Mutations in a minibinder designed against RecX

The target was the bacterial protein RecX, a regulator of the recombinase RecA. Its site was largely helical, with hydrophobic side chains bordered by charged ones. All structures and outcomes here were computed and have not been tested experimentally.

Target sequence: MENDAYKELSKQYSRRFGKIAVDKRFIMTEELKVAMAEQIEDDISNKPHRLIGQILLEKGWMTDEQIEIVLRELHNVDD

Starting binder, 75 residues: MSLVERVFRDASRIEEEAGGSPRARHLARRLRSAARRIRRRAEERGSEEPRVELIFLLEIAFLLRRELVRLRRRQ

This is the structural model for those sequences.
């Protein structure tokens, strides 16, 4: 059920998430690029869409605690 | 606030921000059901709260809120 609007929002989310994660030094820009490329590859191959935090965790590049920190910062902007 | 409580809070915000949309109610129900299943499984096993699964739900909830805000702006 991933339509174009959802995937566009996911790309925007990936950029915001990634910027915070790189700024906090949880990942390097190269790791973010690889994860975003894998997200695109999943979509091209008609695999289920994974959000950027899930990809980074499954690759072992971010911990669940680091992802929670980034999500809290994203919520602070919205809340 | 626990991760499960954050998922429930985000699900409630989804319903509020969607103004009664059937899609938003459906998605919020699915988020709540998923969080309840995760908590119930952990309780049955005597396990700690499964942080990874709940964090994935929080990621999804954040994105769904933005999708639904975007749809409301079109109206």
């Amino acid at each position: 059920m991933e339509n174009d609007a959802y995937k566009e929002l996911s790309k925007q989310y990936s950029r915001r998430f990634g910027k915070i994660a790189v700024d906090k030094r949880f990942i390097m820009t190269e790791e973010l690029k690889v994860a975003m490329a894998e997200q695109i590859e999943d979509d091209i191959s008609n695999k289920p869409h994974r959000l950027i935090g899930q990809i980074l965790l499954e690759k072992g590049w971010m911990t669940d605690e680091q992802i929670e920190i980034v999500l809290r910062e994203l919520h602070n902007v919205d809340d | 606030m626990s991760l499960v409580e954050r998922v429930f809070r985000d699900a409630s915000r989804i319903e509020e921000e969607a103004g009664g949309s059937p899609r938003a109610r459906h998605l919020a129900r699915r988020l709540r059901s998923a969080a309840r299943r995760i908590r119930r499984r952990a309780e049955e096993r005597g396990s700690e709260e499964p942080r990874v699964e709940l964090i994935f739900l929080l990621e999804i909830a954040f994105l769904l809120r933005r999708e639904l805000v975007r749809l409301r702006r079109r109206q």

The binder's third helix lay against RecX Leu9, Tyr13, Leu51, Leu57 and their neighbours, while its first helix reached RecX Glu68 and Asp79. Below, target residues are marked RecX, and all others belong to the binder. Each variant was made from the parent sequence, the best design at that point.

The first variant combined Arg51 to Ile, Glu59 to Asp and Arg70 to Lys in helix 3. Arg51 had formed salt bridges with RecX Asp64 and Glu68, and Arg70 had touched RecX Leu9. Glu59 had hydrogen-bonded to RecX Tyr13 and the backbone of RecX Gly53 and Gln54. The variant gave a large loss of predicted affinity. No reliable pose emerged, and the mutations' effects could not be separated.

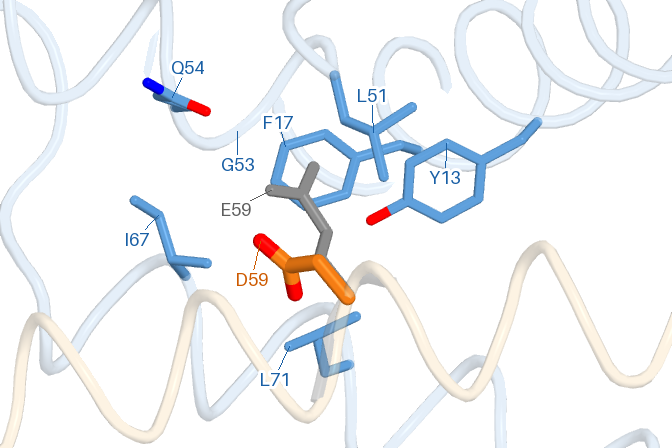
Glu59 to Asp is overlaid on the parent pose near RecX Tyr13, Gly53 and Gln54, with the old side chain gray, the new one orange and target residues blue. The close-ups each come from a single predicted structure, whose polar contacts are dashed; some don't hold up in repeat predictions, and the text doesn't count them.

Glu59 to Lys alone changed that hydrogen-bonding residue, which also rested against RecX Leu51. In the model, it appeared to compromise binding severely, leaving the binder's placement uncertain. Backbone NH groups need a hydrogen-bond acceptor, a role that glutamate probably filled and lysine's side chain cannot.

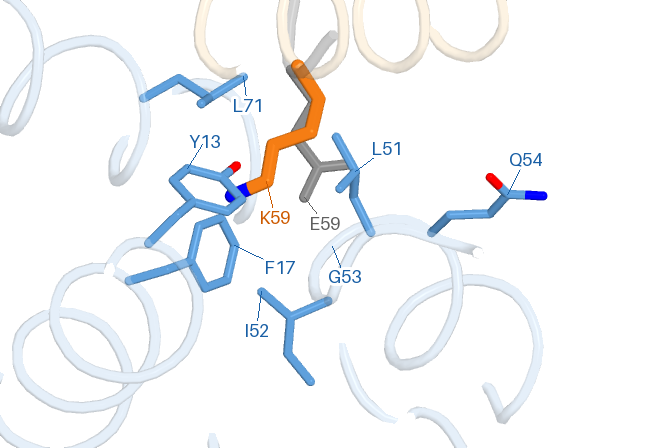
Glu59 to Lys is overlaid on the parent pose near RecX Tyr13, Leu51 and Gly53.

Glu59 to Ser put a small hydroxyl in place of the same carboxylate. The computed verdict was greatly reduced binding, without a dependable pose. Serine was probably too short to bridge RecX Tyr13 and the target backbone.

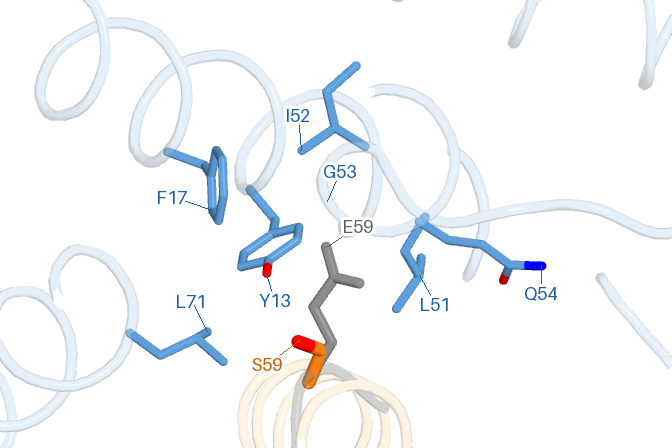
Glu59 to Ser is overlaid on the parent pose near RecX Tyr13 and Gln54.

Leu3 to Ala and Arg6 to Met in helix 1 came with Val52 to Ile in helix 3. Leu3 had touched RecX Glu68, Arg6 had paired with its charge, and Val52 had met RecX Leu57. Predicted affinity fell steeply, and no clear complex formed. Losing the salt bridge may have contributed, although no mutation was isolated.

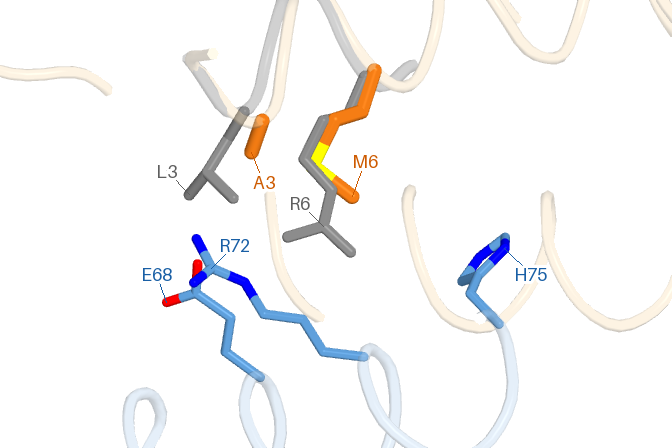
Arg6 to Met and Leu3 to Ala are overlaid on the parent pose near RecX Glu68 and Arg72.

Val52 to Tyr, Glu59 to Asn and Leu64 to Lys altered the contact with RecX Leu57, the hydrogen-bonding glutamate and a helix 3 position with no steady partner. Predicted binding appeared about the same, and the parent sequence was retained. The binder adopted a different pose, with Tyr52 against RecX Leu9, Tyr13 and Arg16, Asn59 against RecX Leu51 and Leu71, and Lys64 grazing RecX Glu68. The result therefore did not show that asparagine could do glutamate's job.

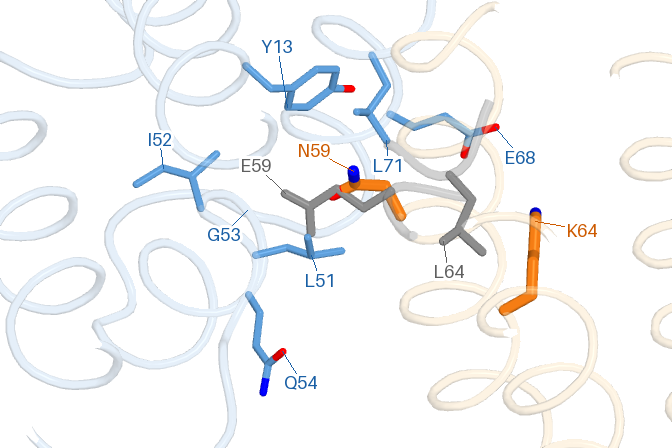
Glu59 to Asn and Leu64 to Lys are shown with RecX Leu51, Glu68 and Leu71.

Ile14 to Val in helix 1 accompanied Phe62 to Tyr in helix 3. Ile14 had no steady target contact, whereas Phe62 had nestled among RecX Tyr13, Leu74, His75 and Asp78. The verdict was improved predicted binding, and both mutations entered the parent sequence. Tyr62 kept that packing and added hydrogen bonds to RecX Arg16 and Asp78, while Leu63 lost contact with RecX Ser10. Because Val14 stayed off the interface, the new hydroxyl was the likelier cause, though it was not tested alone.

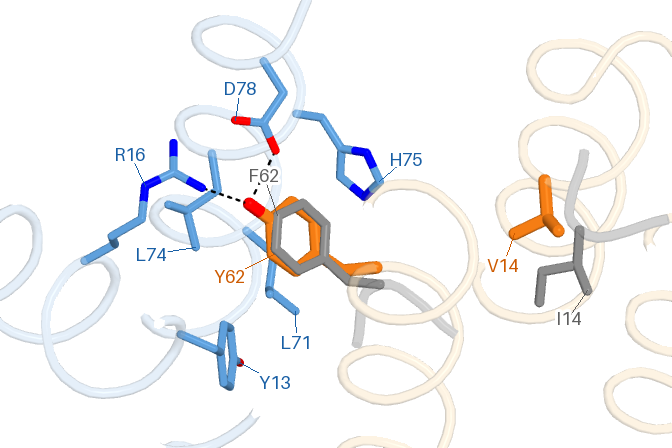
Phe62 to Tyr and Ile14 to Val are shown with RecX Tyr13, Arg16 and Asp78.

Glu17 to Asn, Phe56 to Asn and Glu59 to Phe followed. Glu17, in helix 1, had sat near the like-charged RecX Asp79, and Phe56 had covered RecX Leu51 and Gln54, beside Glu59's hydrogen bonds. The variant showed a large predicted affinity loss and no trustworthy pose. Any relief of repulsion was probably outweighed by removing the ring at 56 and the carboxylate at 59.

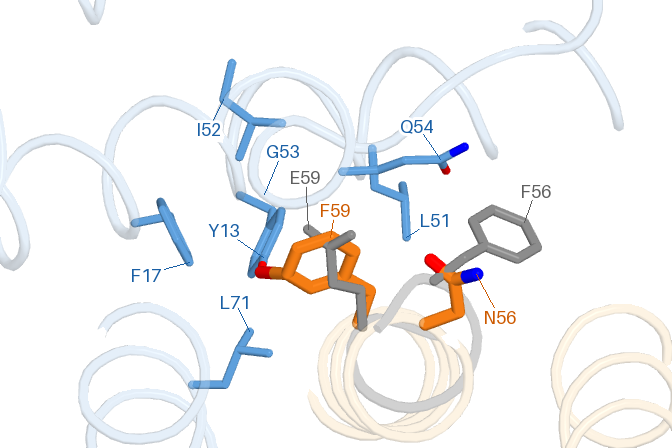
Glu59 to Phe and Phe56 to Asn are shown with RecX Tyr13, Leu51 and Gln54.

Ile55 to Pro and Arg66 to Met both lay in helix 3. Ile55 had contacted RecX Leu57, Asp64 and Ile67, and Arg66 had leaned on the similarly charged RecX Arg16. The pair appeared to compromise modelled binding badly, and the pose was unresolved. Proline lacks a backbone NH and may have disrupted the main binding helix.

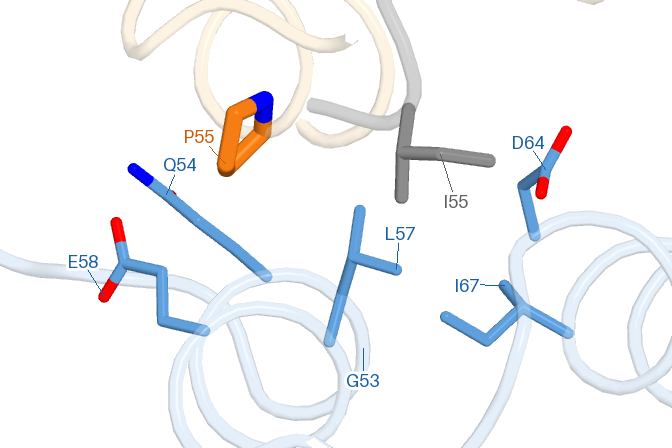
Ile55 to Pro is overlaid on the parent pose near RecX Leu57, Asp64 and Ile67.

Glu59 to Arg and Arg70 to Met replaced the hydrogen-bond partner of RecX Tyr13 and a residue that now only brushed RecX Leu9. The predicted verdict was much weaker binding, with no settled placement. As with lysine, a cation at 59 probably could not satisfy the target backbone.

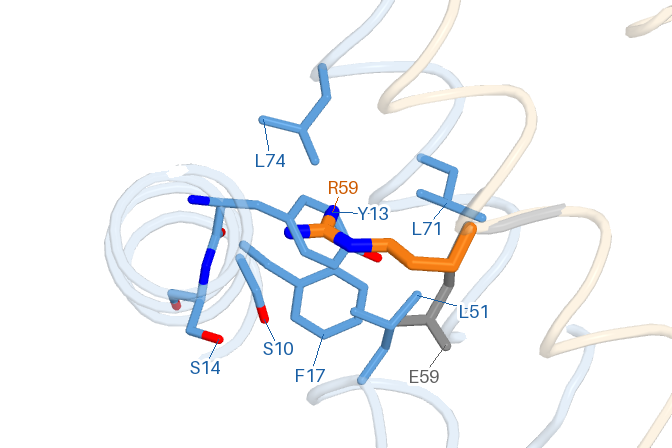
Glu59 to Arg is overlaid on the parent pose near RecX Tyr13, Phe17 and Leu51.

Ile60 to Tyr enlarged a helix 3 residue that rested on RecX Tyr6 and Leu51. Predicted affinity declined. Tyr60 kept those contacts and hydrogen-bonded to the backbone of RecX His49, but contacts elsewhere shifted: among other changes, Ile55 lost RecX Leu57, and Phe56 traded RecX Leu51 for RecX Leu57. The bulkier ring may have disturbed the neighbouring fit by more than its hydrogen bond repaid.

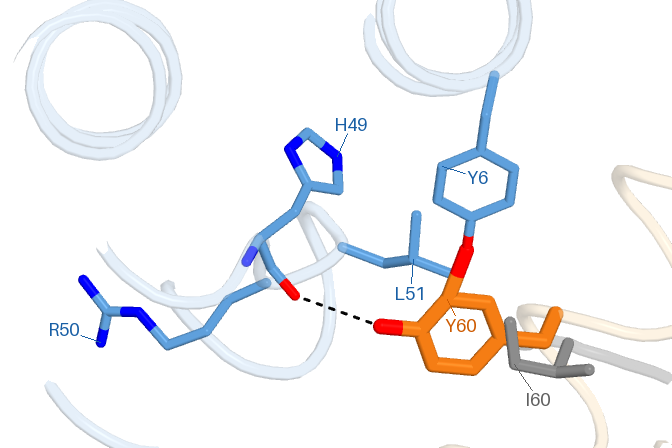
Ile60 to Tyr is shown with RecX Tyr6, His49 and Leu51.

Arg9 to His, Phe56 to Ile and Glu59 to Val changed a helix 1 residue without a steady partner and the ring and carboxylate facing RecX Leu51 and Gln54. Computed binding appeared far weaker, and the binder could not be placed reliably. Valine's side chain cannot hydrogen-bond, which plausibly contributed.

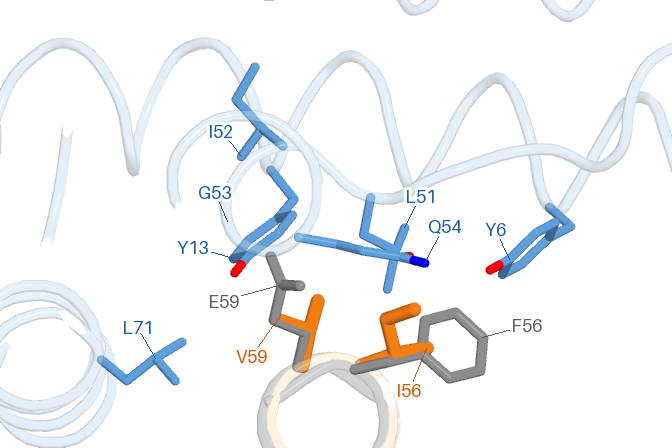
Glu59 to Val and Phe56 to Ile are overlaid on the parent pose near RecX Leu51 and Gln54.

Glu59 to Asp, now alone, shortened the side chain that reached RecX Tyr13, Gly53 and Gln54 by one methylene. The verdict was sharply reduced predicted binding, with no credible pose. Since the charge was preserved, the position apparently required glutamate's reach as well.

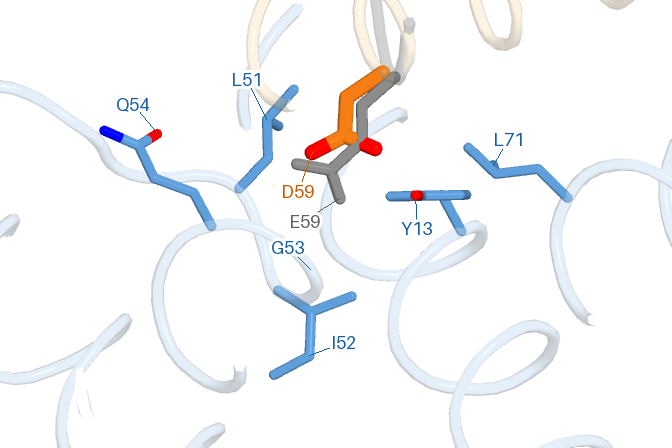
Glu59 to Asp is overlaid on the parent pose near RecX Tyr13, Gly53 and Gln54.

Arg51 to Lys exchanged the cation paired with RecX Asp64. The variant gained predicted affinity and became the parent sequence. Lys51 kept the packing and salt bridge, and the distant Arg73 acquired a hydrogen bond to the backbone of RecX Asp78. The unchanged local contacts did not explain the gain.

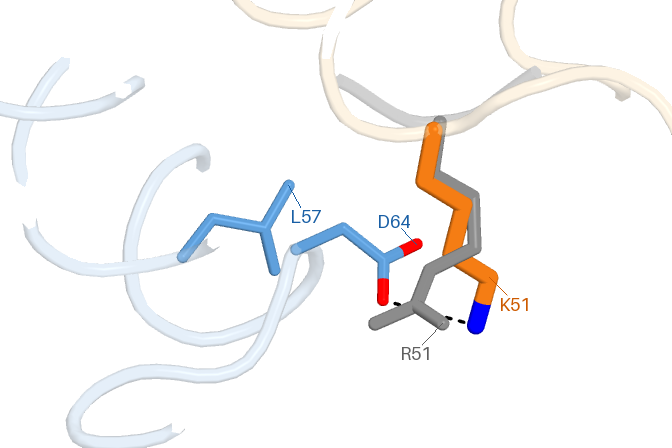
Arg51 to Lys is shown with RecX Leu57 and Asp64.

Glu59 to Pro and Tyr62 to Ala replaced two hydrogen-bonding residues that both lay against RecX Tyr13. The pair appeared to impair predicted binding severely, and no convincing complex resulted. Lost hydrogen bonds, lost aromatic packing and a proline within the helix could all have contributed.

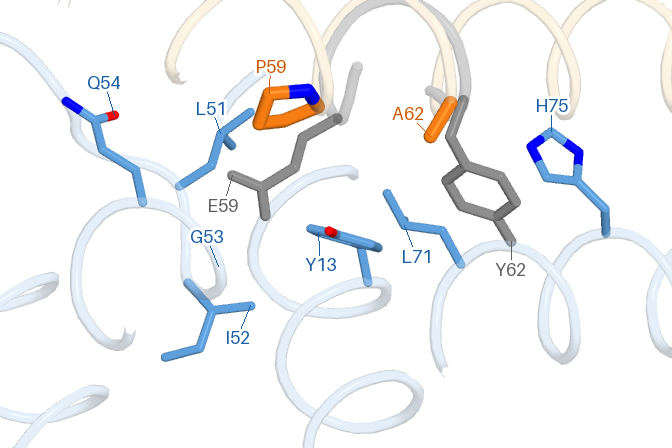
Glu59 to Pro and Tyr62 to Ala are overlaid on the parent pose near RecX Tyr13, Gly53 and His75.

Arg30 to Tyr, off the interface in helix 2, joined Val52 to Tyr and Ile55 to Val. Val52 had touched RecX Gln54, Leu57 and Glu58, and Ile55 had touched RecX Leu57, Asp64 and Ile67. The modelled verdict was greatly reduced binding. Val55 kept its partners, but Tyr52 lost RecX Leu57. Further along, Leu63 lost RecX Leu51, Arg65 its salt bridge to RecX Asp79, and Arg73 its hydrogen bond. The altered side-chain sizes may have reseated helix 3.

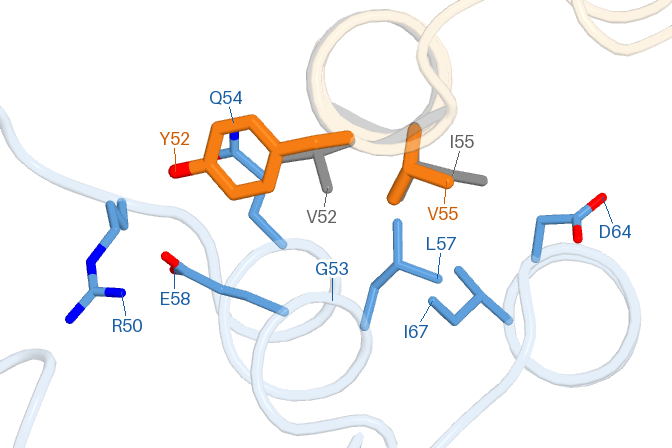
Ile55 to Val and Val52 to Tyr are shown with RecX Gln54, Leu57 and Ile67.

Lys51 to Ile and Arg65 to Phe made two helix 3 cations hydrophobic. Lys51 had paired with RecX Asp64, while Arg65 had paired with RecX Asp79 and hydrogen-bonded to RecX His75. Predicted affinity dropped heavily, and the pose became uncertain, possibly because those acidic residues lost their countercharges.

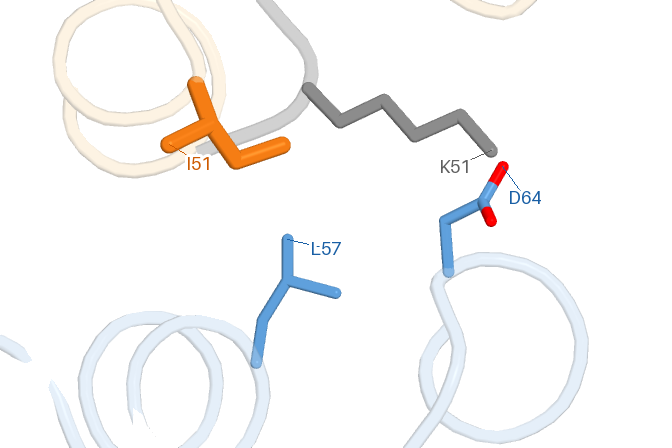
Lys51 to Ile is overlaid on the parent pose near RecX Leu57 and Asp64.

Pro22 to Glu and Leu27 to Ala in helix 2 were combined with Glu67 to Ala in helix 3. Only Glu67 had reached the target, grazing RecX Leu9. The set appeared to boost predicted binding greatly and was carried forward. Glu22 and Ala27 made no steady target contact, and Ala67 remained marginal. Elsewhere, Arg13 paired with RecX Asp79, Leu63 met RecX Tyr6 and Arg70 settled on RecX Leu9, while Arg73 lost its hydrogen bond. An indirect effect on helix stability or packing was plausible, but no single mutation could be credited.

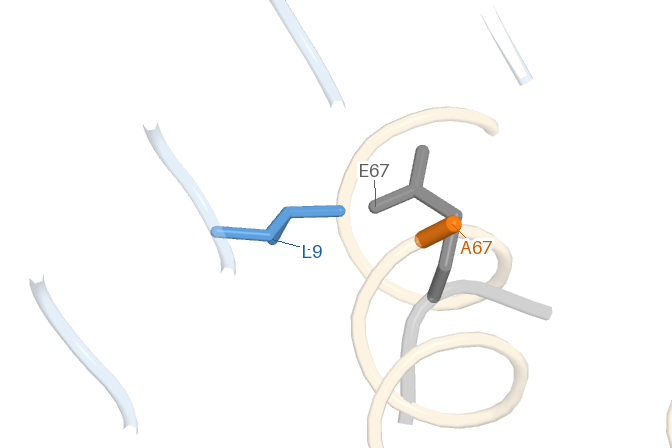
Glu67 to Ala is shown with RecX Leu9.

Arg65 to His and Val69 to Arg changed the partner of RecX His75 and Asp79 and an unengaged residue one turn along. The verdict was essentially unchanged predicted binding, so the parent sequence stood. His65 kept only packing against RecX His75, while Arg69 paired with RecX Asp79 and hydrogen-bonded to the backbone of RecX Asp78. The relocated charge may have compensated for the one removed.

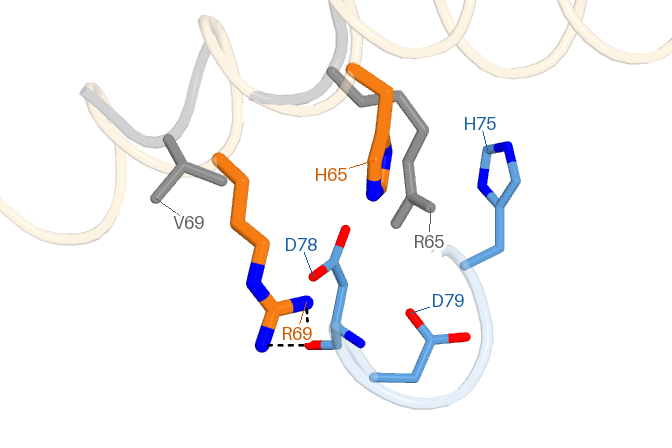
Arg65 to His and Val69 to Arg are shown with RecX His75, Asp78 and Asp79.

The best design carried Ile14 to Val, Pro22 to Glu, Leu27 to Ala, Arg51 to Lys, Phe62 to Tyr and Glu67 to Ala. Its interface was confidently modelled, and its predicted binding was far better than that of the starting binder.

Final sequence: MSLVERVFRDASRVEEEAGGSERARHAARRLRSAARRIRRRAEERGSEEPKVELIFLLEIAYLLRRALVRLRRRQ

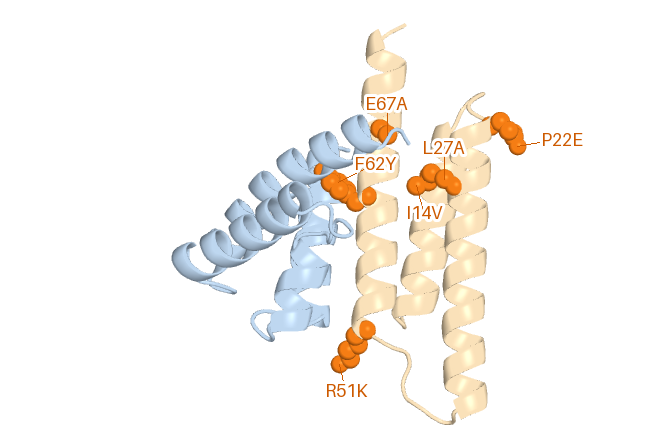
The final complex is shown with RecX pale blue, the binder pale orange and side chains that differ from the start as orange spheres.

Overall, the predictions favored an interface carried by helix 3 and anchored by Glu59, whose carboxylate reached RecX Tyr13 and the backbone of RecX Gly53 and Gln54. The best design surrounded it with hydrophobic Val52, Ile55, Phe56, Ile60 and Leu63, and with Tyr62, which combined aromatic packing with hydrogen bonding. Cations at 6, 13, 51, 65 and 66 met the target's acidic residues, with lysine preferred to arginine at 51. Mutations with little or no target contact also improved predicted binding as a group.

The predictions disfavored shortening Glu59 or reversing its charge, and its replacement was tolerated only in a triple variant that docked differently. They also disfavored tyrosine at 60. Less certainly, because the mutations came in groups, they argued against prolines in helix 3, resizing positions 52 and 55 in this pose, and removing salt bridges without supplying a nearby substitute.